The target was a barstar family protein from Pinirhizobacter. Its site combined an acidic helical stretch, hydrophobic strand residues and neighboring loops.

Target sequence: MNIPLEDFDLRDTTQSGTYVVDPTDMDRLAADGAAARLHIARVDLAQCRDKACLLKRLSGALGFDPASGSNWDNLQSQLHDLGWLDGDGYVVLLDHSDEIQGAAEDDLDDALDIFDEAGEFWRSRKVPFWTFMAMSTSRVSVA

Starting sequence of the 65-residue minibinder: GEEEKEKRLARIILIIMFPYRRLRHKLRKKAEEMEKTGEGEKVKREREIALSKFLIEAIIILASQ

The predicted pose of the binder on its target:
């Protein structure tokens, strides 16, 4: 089956990109990423409800200079220059995202668009860039 | 069992719904951008086609479960 990605090969750049995973997979993905010599950035989005909070949490987890300003263009530029981070690639873990998905879905999706673009940038350089967002399956709504 | 199948279907639906949400968001942003240039109706039609195609493929995947 080509739908579930419960067993990611984190070294395979042809699969790298942005995915939704069960919250209980976060620790395993971090461990697998570290074993693959990838840099792990865990972003705790608990109680995060707006764009300003989201940008602050992302910047903090990725070590960006807060003096660089907080906006989508700066985030995109900074994701192209990650040389200070140790590792042969990157894993971004967006944890505790249920609240911001309800409160600021469009802003979260704007950020995910930027992580999608970063993934393509790094894939063109043969560097894996993974983004995993925790999302529970306990209540699935189908439109 | 039936409970295990229901949990598997819920996981598959989530994996399909996330890319659908992402596609819908990207197409909405493009449509908003093209409204400023007068090409909004073309982009709206392209959006409807792309989302319908995605949903048809999702239905086929779900029916194969």
């Amino acid at each position: 089956m080509n739908i579930p990605l419960e067993d990611f090969d984190l070294r395979d750049t042809t699969q790298s990109g942005t995915y939704v995973v069960d919250p209980t997979d976060m620790d395993r993905l971090a461990a697998d990423g570290a074993a693959a010599r990838l840099h792990i950035a865990r972003v705790d989005l608990a109680q995060c409800r707006d764009k300003a909070c989201l940008l602050k949490r992302l910047s903090g987890a990725l070590g960006f200079d807060p003096a660089s300003g907080s906006n989508w263009d700066n985030l995109q530029s900074q994701l192209h220059d990650l040389g200070w981070l140790d590792g042969d690639g990157y894993v971004v873990l967006l944890d505790h995202s249920d609240e911001i998905q309800g409160a600021a879905e469009d802003d979260l999706d704007d950020a995910l668009d930027i992580f999608d673009e970063a993934g393509e940038f790094w894939r063109s350089r043969k560097v894996p860039f993974w983004t995993f967002m925790a999302m529970s399956t306990s209540r699935v709504s189908v439109a | 069992g039936e409970e295990e199948k229901e949990k598997r279907l819920a996981r598959i639906i989530l994996i399909i719904m996330f890319p659908y949400r992402r596609l819908r968001h990207k197409l909405r942003k493009k449509a908003e951008e093209m409204e400023k240039t007068g090409e909004g109706e073309k982009v709206k039609r392209e959006r409807e086609i792309a989302l319908s195609k995605f949903l048809i493929e999702a239905i086929i995947i779900l029916a194969s479960q």

The binder initially used its first helix to engage the target's acidic stretch, from E105 to D116, and a hydrophobic patch around V20, L112, M133 and M135. Each mutant carried replacements in the best binder so far, called the reference. All structures and changes in binding were computed, and none was checked by experiment.

## Mutant 1

Replacing R with Y at position 22, H with K at position 25 and Q with V at position 65 made predicted binding far weaker. Binder R22 had formed salt bridges with target D109, D113 and D116, and H25 had hydrogen-bonded to target D110 and D113, while the terminal Q65 had no steady contact. The mutant could not be placed reliably, and the three effects were inseparable.

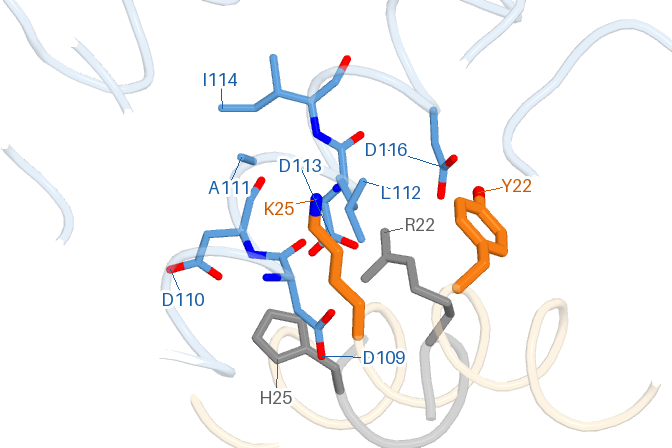
R to Y at position 22 and H to K at position 25 are overlaid on the earlier pose, with old side chains gray, new ones orange and target residues, including D109, D110 and D113, blue. Throughout, dashed lines are the polar contacts of just the one model drawn; the text follows the consensus of the predictions, so the two can differ.

## Mutant 2

A to I at position 31 was predicted to be harmless but no help. Neither side chain at this first-helix position steadily contacted the target, and the reference stayed.

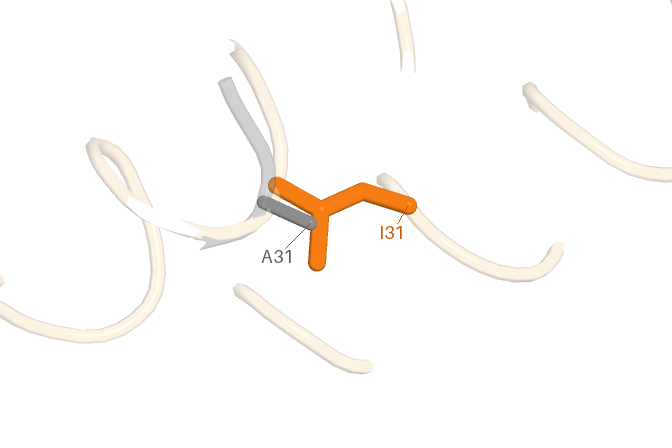
A to I at position 31 is shown with no target residue nearby.

## Mutant 3

R to Y at position 22 with K to N at position 26 was far inferior by the score. Both original side chains had rested against target D113 and paired with D116. No reliable binding mode emerged, plausibly because two positive charges facing the acidic stretch were gone.

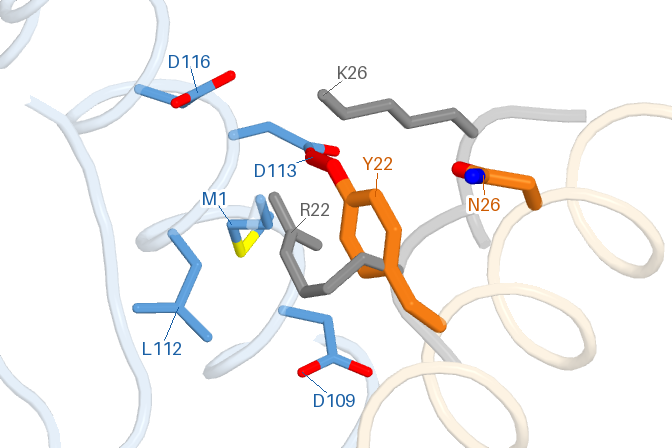
R to Y at position 22 and K to N at position 26 appear with target D109, D113 and D116.

## Mutant 4

F to V at position 18 weakened the modelled interaction. The first-helix phenylalanine had touched target V20, L112 and M133, whereas valine reached V20 and M135. Salt bridges from binder R22 to target D109 and binder K26 to target D116 also disappeared, suggesting that the shorter side chain seated the helix less well.

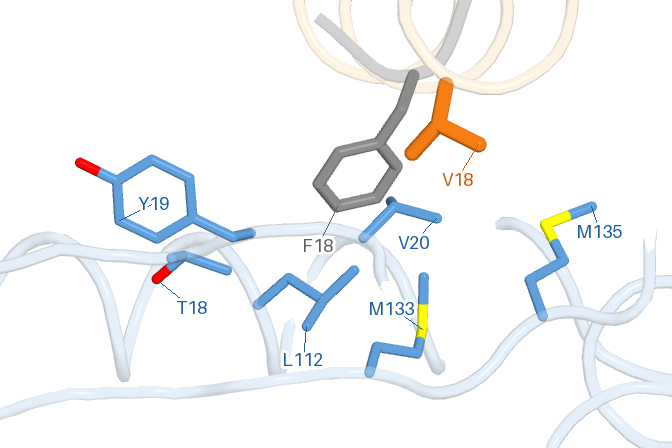
F to V at position 18 appears with target V20, L112, M133 and M135.

## Mutant 5

R to H at position 22 was expected to reduce affinity greatly. This single replacement left the complex uncertain. Shorter and mostly uncharged, histidine probably could not reproduce arginine's reach to target D109, D113 and D116.

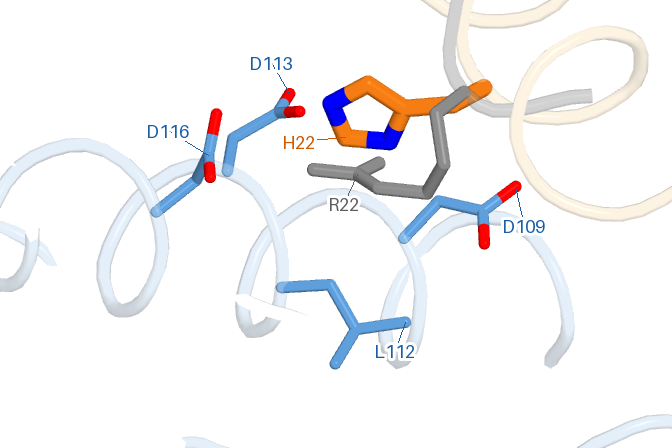
R to H at position 22 is shown beside target D109, L112, D113 and D116.

## Mutant 6

I to V at position 13 with F to E at position 18 was predicted to be very harmful. Binder I13 had lain against target V140, and F18 against the hydrophobic patch. Glutamate may have been repelled by nearby target acids, but the placement was unreliable and neither replacement was tested alone.

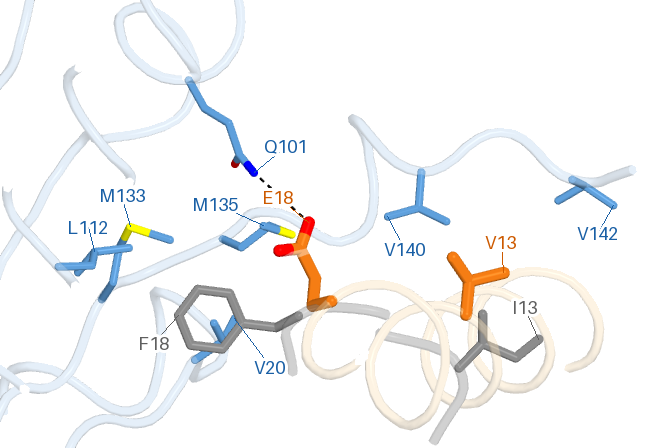
I to V at position 13 and F to E at position 18 appear with target V20, L112, M133 and V140.

## Mutant 7

With R to N at position 21, predicted binding was weaker. The arginine had hydrogen-bonded to target Q101, leaned on E105 and paired with D109. Short, neutral asparagine presumably lacked the reach and charge for this, although its own contacts remained uncertain.

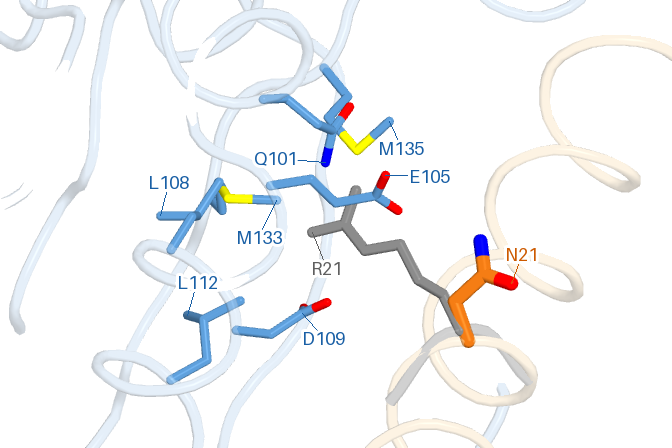
R to N at position 21 is shown near target Q101, E105 and D109.

## Mutant 8

I to E at position 13 with R to M at position 22 was inferior by the score. Glutamate lost the contact with target V140. Methionine still lay against target L112 and D113 but could form no salt bridges, while binder K26 gained one with D113. A flexible, uncharged side chain seemed to fill only part of arginine's role, though either replacement could have contributed to the decline.

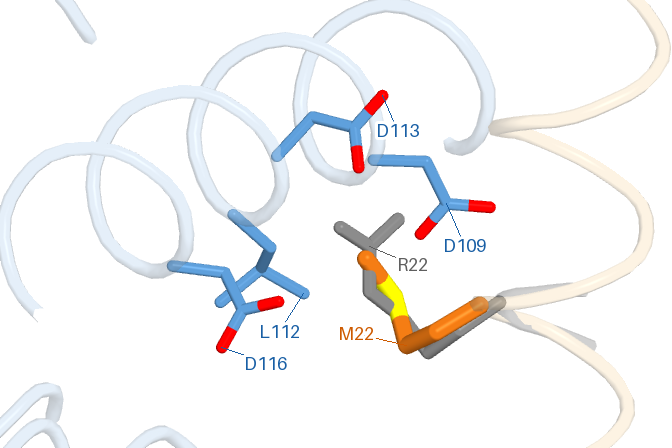
R to M at position 22 appears with target D109, L112, D113 and D116.

## Mutant 9

I to F at position 15 with R to T at position 21 made the modelled interaction much weaker. Binder I15 had touched target P4, and the mutant had no dependable placement. Threonine removed a charge near target D109, as asparagine had, and the bulkier phenylalanine may have added a penalty.

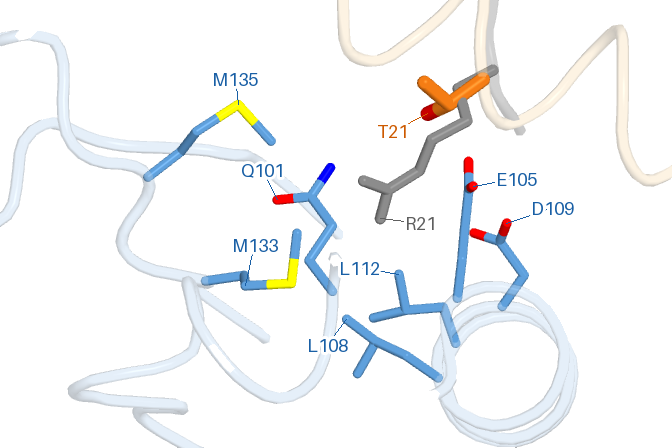
R to T at position 21 is shown with target Q101, E105 and D109.

## Mutant 10

R to F at position 11, P to N at position 19 and A to I at position 31 were together expected to enhance affinity greatly, and this mutant became the reference. Binder R11 had hydrogen-bonded to the backbone of target V20, whereas phenylalanine nestled against P4, V20, V21 and D22. Binder N19 touched target M1, where proline had made no steady contact. Elsewhere, binder I15 reached target M1, binder F18 reached target M135, and binder R21 paired with target E105.

Broader hydrophobic packing and removal of a helix-distorting proline were both plausible causes. Binder I31 still had no steady contact and had been neutral alone.

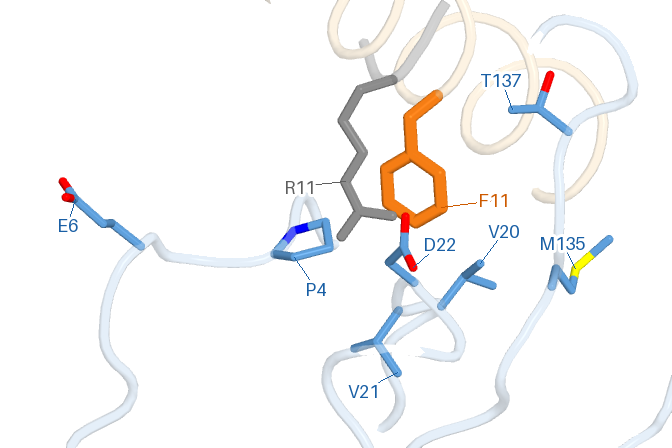
R to F at position 11 appears with target P4, V20, V21 and D22.

## Mutant 11

F to K at position 18 was predicted to be helpful and was carried forward. Lysine gave up contacts with target V20, L112 and M133 but kept M135, hydrogen-bonded to Q101 and formed salt bridges with E105 and D109. Binder R21 lost its own bond to Q101. Unlike valine or glutamate, lysine apparently suited the border between hydrophobic and acidic surfaces, offering a long nonpolar stem and a positive tip.

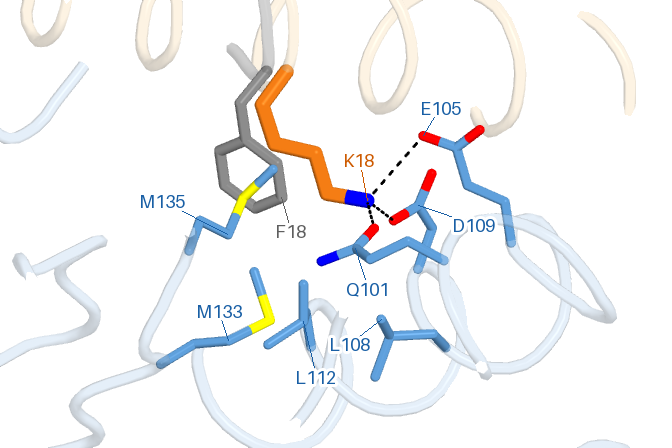
F to K at position 18 is shown among target Q101, E105, D109 and M135.

## Mutant 12

H to Y at position 25 left predicted binding far weaker. The histidine had fitted against target D106 and D110, hydrogen-bonding to D110 and the backbone of D106. The larger ring may not have fitted there, but the complex was too uncertain to show this.

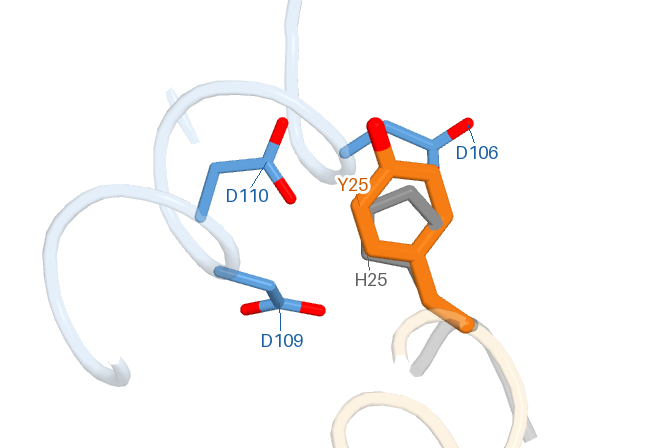
H to Y at position 25 is overlaid on the earlier pose beside target D106, D109 and D110.

## Mutant 13

A to E at position 10 with K to I at position 26 was predicted to be very harmful. Binder A10 had only grazed target T137 and V142, while K26 had paired with target D113. Crowding at position 10 or the missing charge at 26 could have been responsible, and no trustworthy structure distinguished them.

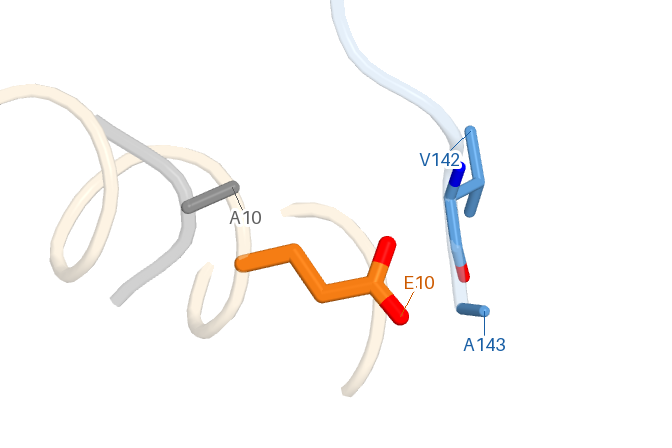
A to E at position 10 appears near target V142 and A143.

## Mutant 14

I to K at position 56 left the modelled interaction about the same and was not kept. This second-helix position had no steady target contact with either side chain.

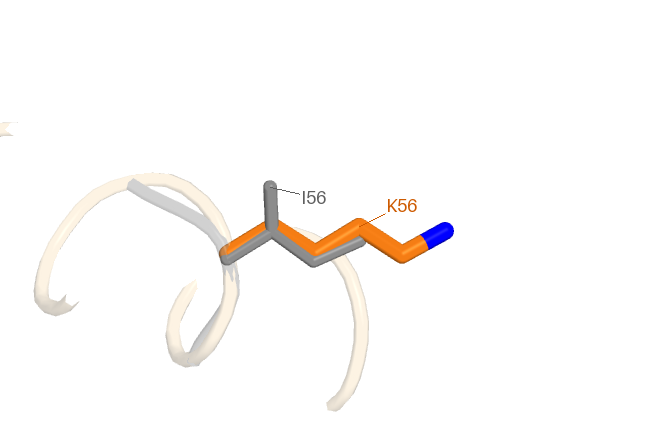
I to K at position 56 is shown with no target residue in range.

## Mutant 15

K to E at position 7, M to S at position 17 and I to K at position 60 were together predicted to be harmless, without displacing the reference. Only binder M17 had brushed the target, at S141, and none of the new side chains made a steady contact.

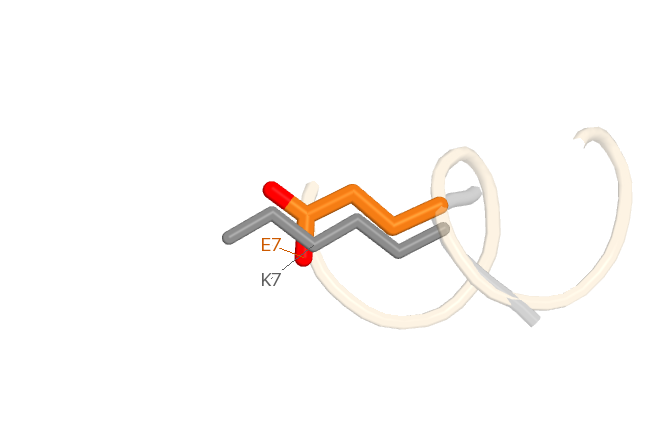
K to E at position 7 appears without any nearby target residue.

## Mutant 16

M to S at position 17 with V to A at position 43 was superior by the score and became the reference. Serine lost the faint contact with target S141, and position 43, in the second helix, had no steady contact before or after. The contacts did not explain the gain, and neither replacement was tested alone.

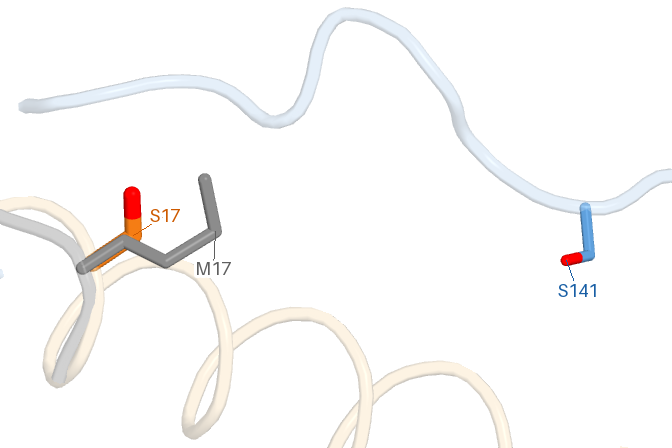
M to S at position 17 is shown near target S141.

## Mutant 17

R to K at position 21 left predicted binding about unchanged, so the reference kept arginine. Lysine still lay against target E105, though without the salt bridge. A long, positive side chain may have sufficed here, particularly with binder K18 now serving the same acidic region.

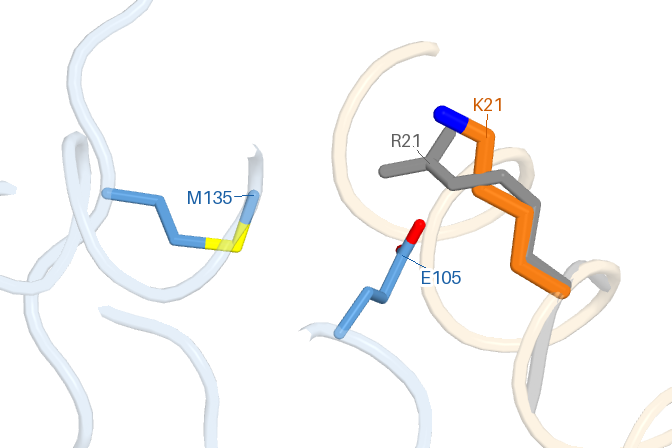
R to K at position 21 appears with target E105 and M135.

## The resulting binder

Mutant 16 was the best design overall, with far stronger predicted binding than the start. It carried F11, S17, K18, N19, I31 and A43 in place of the original residues.

Final sequence: GEEEKEKRLAFIILIISKNYRRLRHKLRKKIEEMEKTGEGEKAKREREIALSKFLIEAIIILASQ

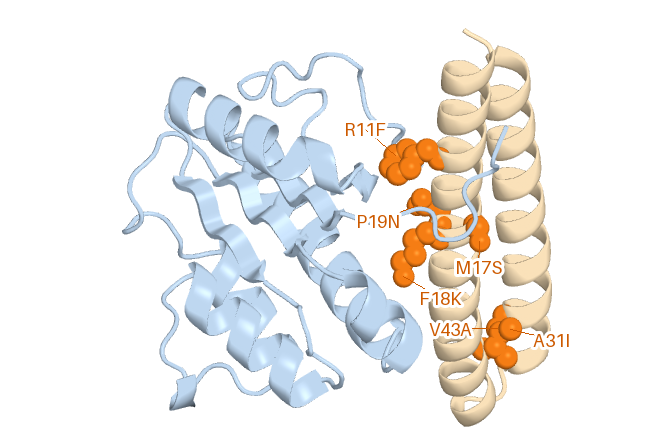
The final complex is shown with the target pale blue, the binder pale orange and the replaced side chains as orange spheres.

The predictions favored a first helix with a hydrophobic section followed by a basic one. Binder F11, L14 and I15 supplied aromatic and aliphatic side chains for the surface around target P4, V20, M135 and T137. Binder I16 and N19, with F54, E57 and I61 from the second helix, gathered around target M1. The target's acidic stretch favored long, positive side chains at binder positions 18, 21 and 22, with histidine at 25 and the unvaried K29 engaging target D110.

The predictions disfavored valine at binder position 18, asparagine at 21, histidine at 22 and tyrosine at 25. Combinations that put glutamate at 10, 13 or 18, or removed positive charge from 21, 22 or 26, also fared poorly, although the share of each replacement remained uncertain.